Changing a minibinder against a bacterial polynucleotide kinase

The starting design was a 94-residue minibinder that rested against a bacterial polynucleotide kinase mainly through its first helix, with support from its second helix and an early loop. All structures and binding changes described here are a computational model's predictions, and none was observed experimentally.

Target sequence: MDGWIGVDLDGTLAHLGGYKGMDFIGSPITVMVNRVKRWLELGIRVKILTARVADDPDGHNKKVIEAYLKQHVGQVLEITCQKDMNMFELWDDRCVQVVKNTGLRVGEERRIHTREAAAR

Starting design: GVHVELEVDPDDPHRLTPVQYTPGPDIDEEIVDLVIILLRQQRLQDDNIEEKLRDVERRSARFVRRNNEGLRLRLRYDPARRRIIMDLERVPPQ

On the binder's first helix, L34, I37 and L38 covered a hydrophobic patch formed by the target's I5, W39, L42, I44 and F88. On either side, binder E30 and R40 made salt bridges with target R38 and E89, respectively, while binder Q41 hydrogen-bonded to the target's backbone. From the second helix, R59 and F63 met target L42. In the loop, H14 lay on target F88, and D9 and R15 reached target K100.

Each variant was made from the best design so far, called the parent. Changes always refer to binder residues.

1. As far as predicted binding went, H14→R + R15→Y + E30→F + L34→W was detrimental. These positions had met the target's F88, K100, R38 and L42, respectively. The variant could not be placed reliably on the target, so its contacts were unknown and no single change could be blamed. The starting design remained the parent.

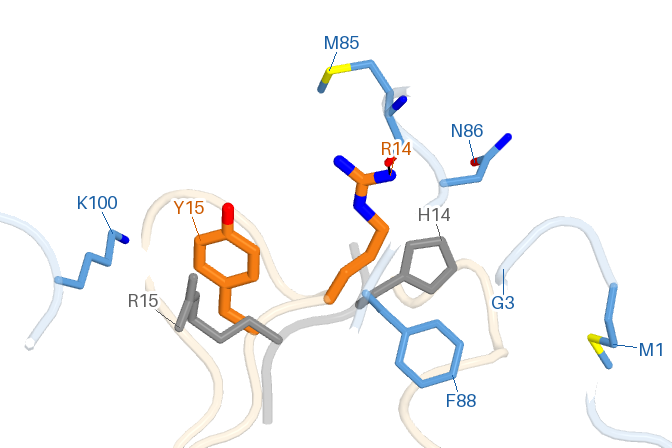
H14→R and R15→Y near target M85, N86, F88 and K100, with old side chains gray, new ones orange and target residues blue. Dashes in these pictures mark polar contacts in a single prediction; the description keeps to bonds found in a majority of the models.

2. E30→R + F63→L + R66→Q was expected to leave the complex about as strong as before. The salt bridge to target R38 disappeared, although binder L34 now packed against that arginine. Leucine at 63 still covered target L42, and position 66 made no lasting contact either way. The bridge seemed dispensable in this combination, and the parent was kept.

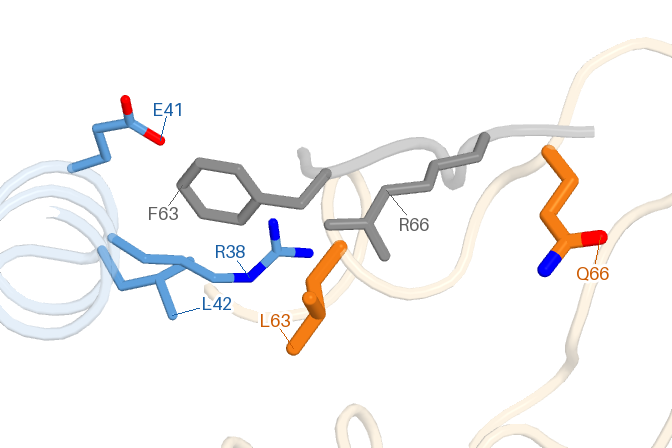
F63→L and R66→Q beside target R38, E41 and L42.

3. Introduced into this binder, R40→K + Q41→R + R59→H + F63→M was neutral for predicted binding. Lysine preserved the salt bridge to target E89. Arginine at 41 kept the backbone hydrogen bond to target G3 and traded a bond to the backbone of target R45 for one to G43. Histidine still bonded to the backbone of target L42, and methionine packed on that leucine. Each replacement apparently did much the same job, and none was carried forward.

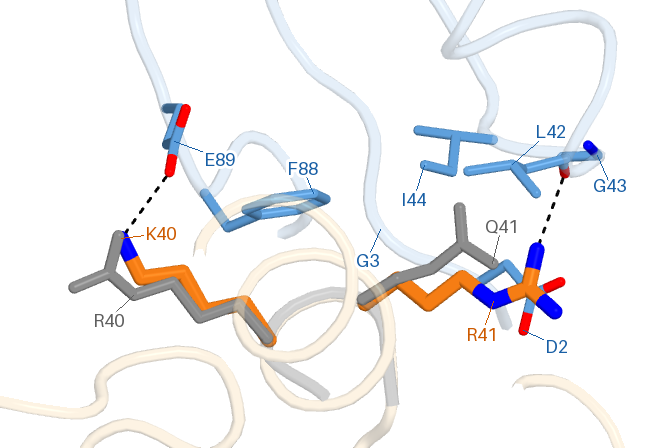
Q41→R and R40→K among target G3, G43, F88 and E89.

4. In the model, H14→F + F63→Y + N67→H stabilized the complex. The loop histidine had touched only target F88, whereas phenylalanine also reached G3 and N86. On the second helix, tyrosine packed on target E41 as well as L42, and the new H67 hydrogen-bonded to E41, where asparagine had made no steady contact. Broader coverage on both flanks plausibly explained the gain, and this variant became the parent.

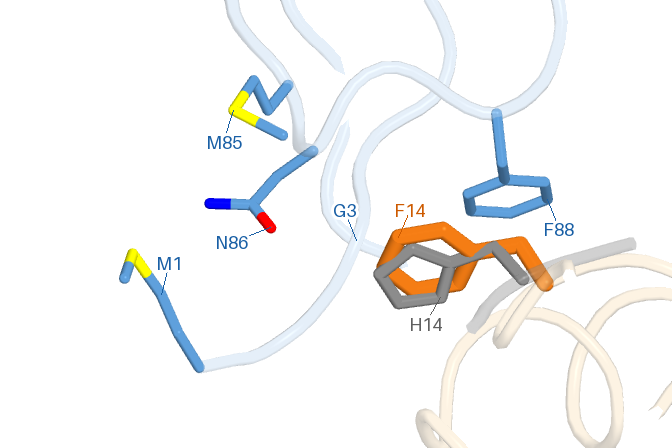
H14→F beside target G3, N86 and F88.

5. It seemed from the prediction that R15→E left affinity about where it was. The loop arginine had packed against target K100 despite their like charges. Glutamate removed that repulsion but only grazed the lysine, forming no salt bridge, which may be why reversing the charge gained nothing. The parent stood.

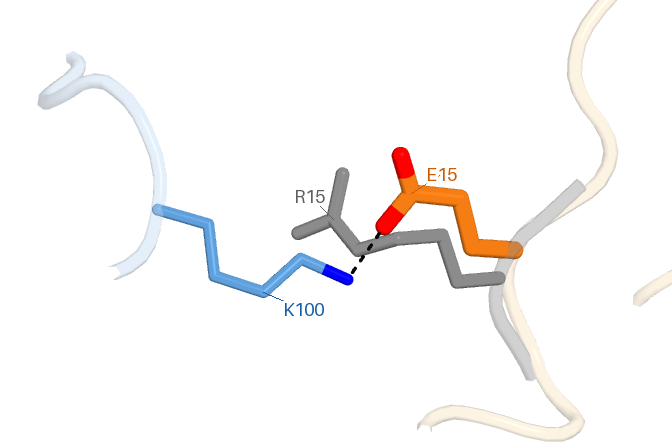
R15→E near target K100.

6. The modelled interaction with the target benefited from L34→M + D55→S + R83→Q. Leucine at 34 had packed on target L42. The flexible methionine lay against target R38 and W39 instead, while binder L38 took up contact with L42. Binder R59 lost a hydrogen bond to the backbone of target G43. Positions 55 and 83 had no steady target contacts, making methionine the likeliest contributor, though it was not tested alone. All three changes were carried forward.

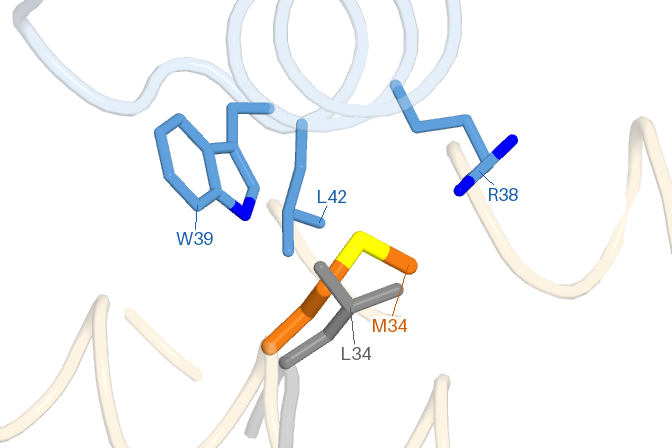
L34→M against target R38, W39 and L42.

7. For predicted binding, S60→T was beneficial. Both serine and threonine at this second-helix position merely brushed target L42, so direct contact did not explain the gain. Binder R59 regained its bond to the backbone of target G43, while binder R66 stopped packing on target E41, suggesting a small adjustment of the helix. This variant became the parent.

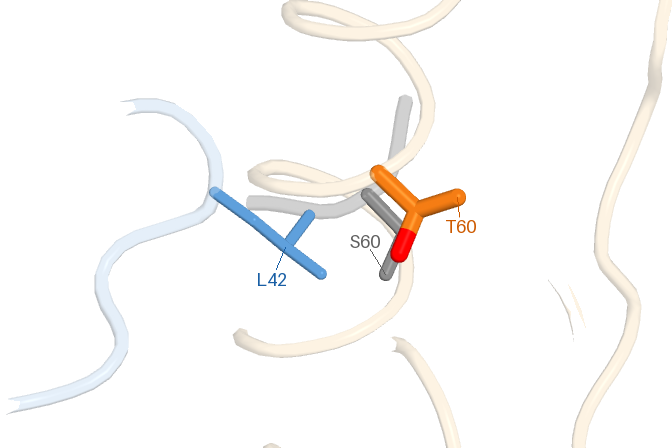
S60→T near target L42.

8. D9→L + L38→F + R40→L was expected to weaken the complex greatly. The changes removed the charges that had paired with target K100 and E89, and put a bulkier ring where leucine had fitted against target L42 and I44. The model found no trustworthy arrangement for this complex, so lost salt bridges and crowding were only possible explanations. The parent was retained.

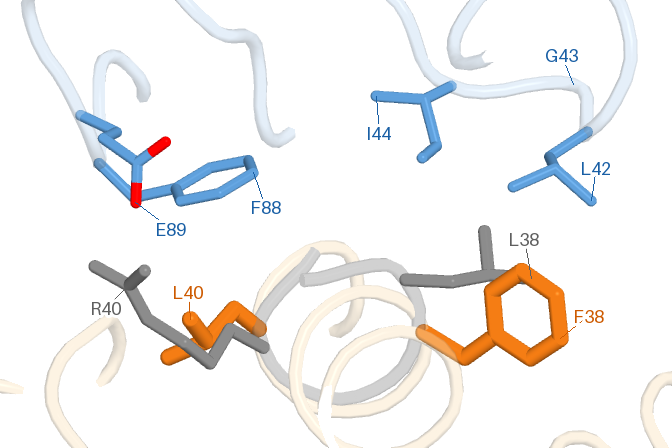
L38→F and R40→L near target L42, I44, F88 and E89.

9. Introduced on its own, Y63→F was a setback for predicted binding. The ring still packed on target E41 and L42, so the contacts did not reveal the cause. Only the hydroxyl had gone, and one inference was that a polar tip suited the neighborhood of the charged E41. Tyrosine stayed.

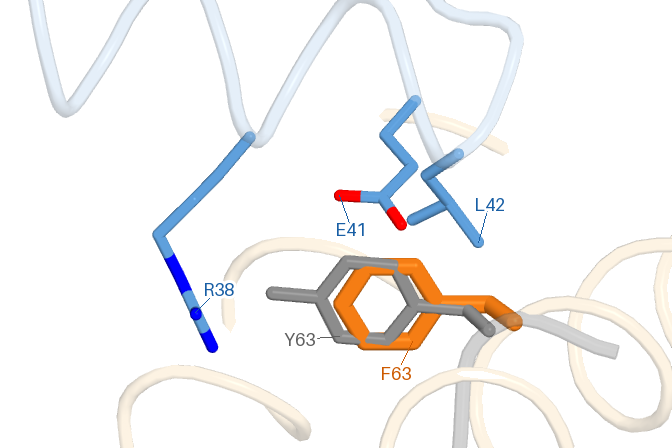
Y63→F beside target R38, E41 and L42.

10. V35→I + Q41→R + R43→F strongly destabilized the computed complex. Arginine at 41 gained a salt bridge to target D2 but lacked glutamine's hydrogen bonds to the backbone of target G43 and R45. Phenylalanine at 43 lost the bond to target N86, and position 35 lost its faint contact with target L42. Binder M34 also shifted from target W39 to L42. Since Q41→R had been tolerated in variant 3, it could not simply take the blame. The parent was kept.

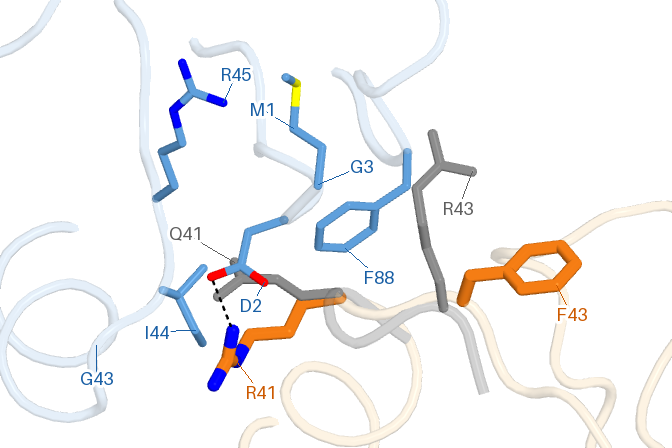
Q41→R and R43→F near target D2, G3, G43, R45 and F88.

11. The prediction for R15→Y + I37→M + Q41→M + R59→L was a much lower affinity. Tyrosine still packed on target K100, and methionine at 37 kept isoleucine's hydrophobic partners. However, the side chains at 41 and 59 could no longer donate hydrogen bonds. Bonds to the backbone of target G43 and R45 vanished, though a backbone bond to G3 was present. Leaving that backbone without partners probably contributed, and the variant was dropped.

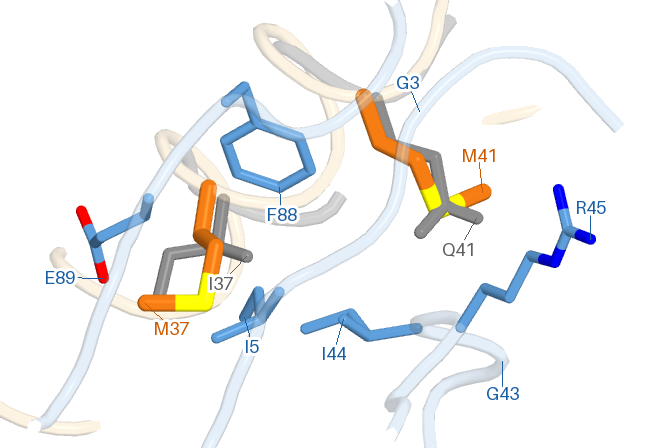
Q41→M and I37→M among target I5, G43, I44, R45 and F88.

12. The interaction with the R15→K + E30→I + R59→M + H67→I variant was predicted to suffer badly. The nonpolar replacements at 30, 59 and 67 gave up, respectively, the salt bridge to target R38, the bond to the backbone of target G43 and the bond to target E41. Lysine at 15 kept a like charge near target K100, and binder D9 lost its bridge there. New packing of binder T60 on target L42 apparently could not offset so many polar losses. The parent stood.

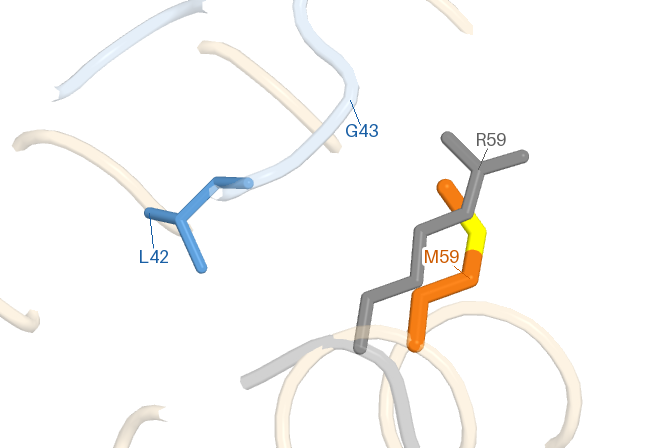
R59→M beside target L42 and G43.

13. As far as computed binding went, F14→H + I27→V + M34→L + Y63→F was highly detrimental. Histidine at 14 kept only its contact with target F88, and leucine at 34 touched target R38 and L42 but not W39. Position 27 made no steady contact, while phenylalanine at 63 added one with target R38. Binder Q41 and H67 also lost contacts. Three of these changes reversed earlier ones, supporting those as a group, and the parent was retained.

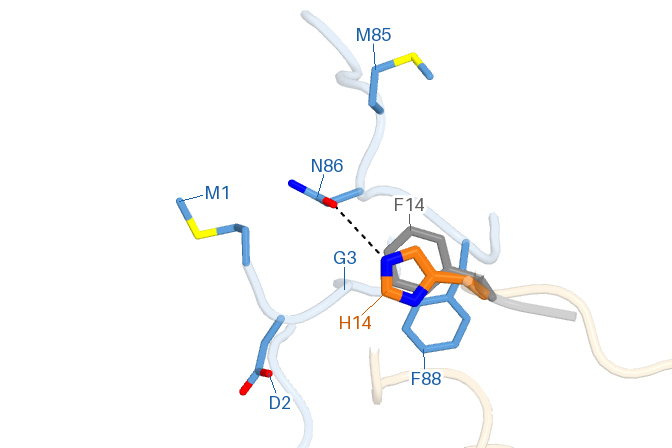
F14→H beside target G3, N86 and F88.

14. E30→Y was expected to weaken the complex sharply. Tyrosine still packed against target R38 but could not replace glutamate's salt bridge. Losing the bridge was probably not the whole explanation, because arginine here had been tolerated in variant 2, in an earlier parent. This first-helix position may have preferred a flexible, charged side chain to an aromatic or hydrophobic one. Glutamate stayed.

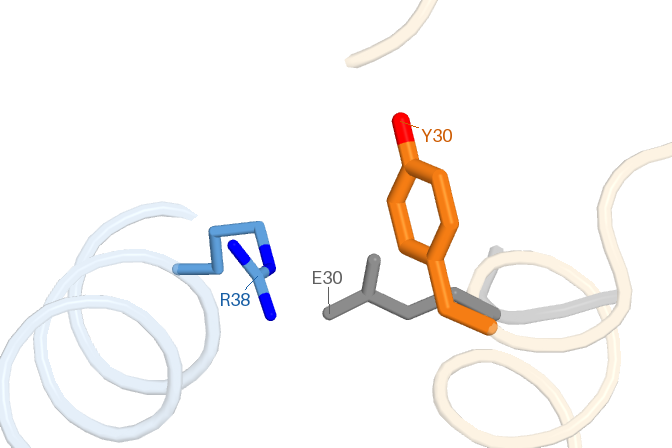
E30→Y next to target R38.

15. In this binder, I37→T was a setback for modelled binding. Isoleucine had reached the target's I5, W39, I44 and F88, whereas the smaller, more polar threonine touched only I44 and F88. Binder Q41 also lost its packing on target I44. The hydrophobic patch was presumably less well filled, so the parent was kept.

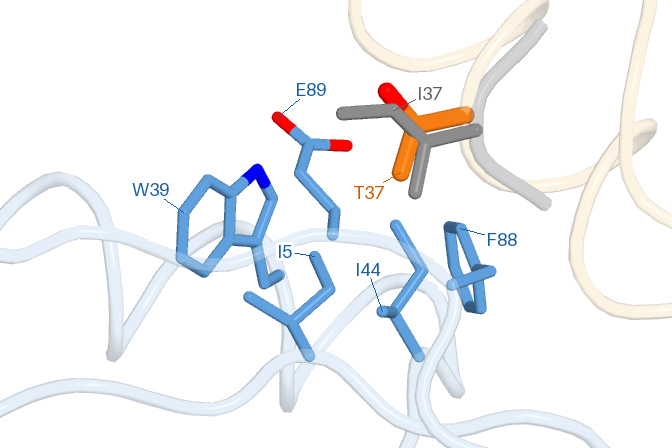
I37→T facing target I5, W39, I44 and F88.

16. According to the model, L38→K destabilized the complex. Lysine gained a hydrogen bond to the backbone of target L42 but gave up leucine's packing on L42 and I44. Binder Q41 and R59 also lost their bonds to the backbone of target G43, and Q41 its bond to R45. A charge on this hydrophobic surface seemed to disturb its neighbors too. Leucine was retained.

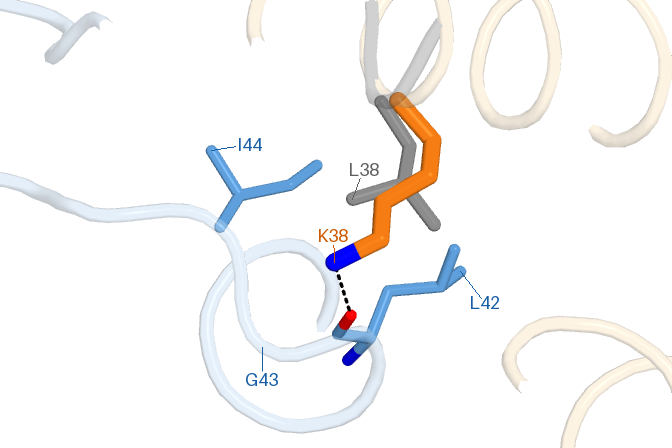
L38→K beside target L42, G43 and I44.

17. It appeared that M34→L + Y63→F + M86→L left predicted affinity far lower. Leucine at 34 moved from target R38 and W39 to L42. Binder L38 lost its packing on target L42 and I44, and binder R59 its backbone partner. Phenylalanine kept tyrosine's contacts, and position 86 had no steady ones. The loss exceeded that of Y63→F alone, pointing to position 34, although an indirect effect from 86 remained possible. The parent stood.

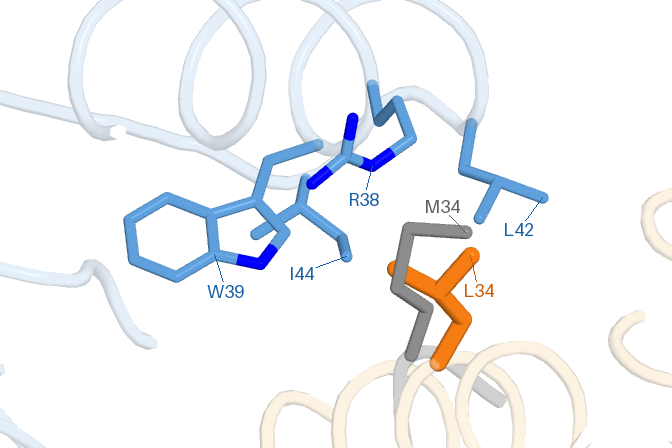
M34→L near target R38, W39, L42 and I44.

18. The computed interaction benefited from R15→H + I31→L + D47→S + R59→N. Histidine made only glancing contact with target K100, removing the like-charge pairing. The shorter asparagine hydrogen-bonded to the backbone of target L42 instead of G43. Positions 31 and 47 had no steady contacts. Relief of repulsion alone had not helped in variant 5, and the gain could not be assigned to one change. All four were carried forward.

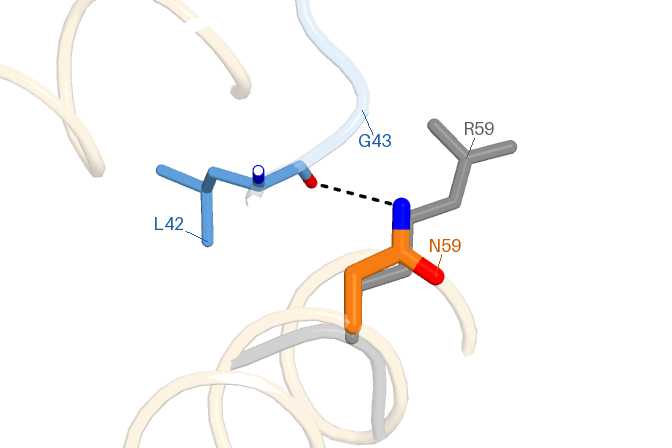
R59→N beside target L42 and G43.

This last variant was the best overall, combining the changes from variants 4, 6, 7 and 18. It was predicted to bind far better than the start, with a confidently modelled interface.

Final design: GVHVELEVDPDDPFHLTPVQYTPGPDIDEELVDMVIILLRQQRLQDSNIEEKLRSVERNTARYVRRHNEGLRLRLRYDPARRQIIMDLERVPPQ

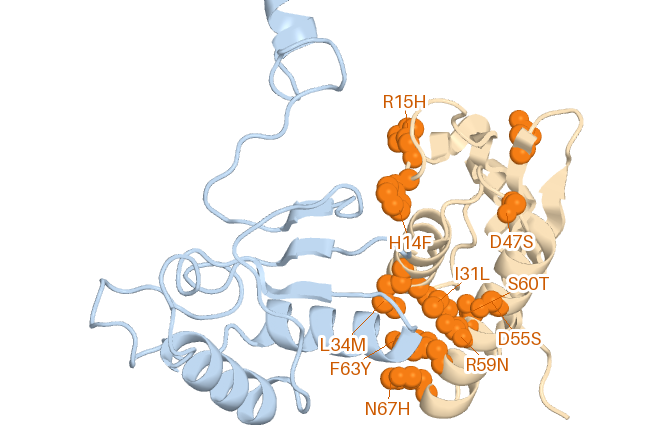
The whole final complex, with the target pale blue, the binder pale orange and side chains that differ from the start as orange spheres.

The predictions favored a hydrophobic center on the binder's first helix, with I37 against target I44 and F88, and L38 against target L42 and I44. A smaller polar residue at 37 or a charge at 38 was unfavorable even alone. The better designs extended this center with binder M34 on target R38 and W39, and binder F14 on target G3, N86 and F88, though neither change was isolated.

Around that center, the predictions favored polar partners. Binder Q41 and a hydrogen-bond donor at 59, finally asparagine, engaged the target's backbone between L42 and R45. Binder Y63, H67 and R66 gathered around target E41, with tyrosine preferred to phenylalanine, and threonine beat serine at nearby position 60. Binder E30 paired with target R38, binder R40 with target E89, and binder D9 and D12 with target K100, while binder R43 bonded to target N86. The main thing to avoid was making this rim hydrophobic: every variant that did so at position 30, 40, 41 or 59 was predicted to bind worse, although only E30→Y showed it with a single change.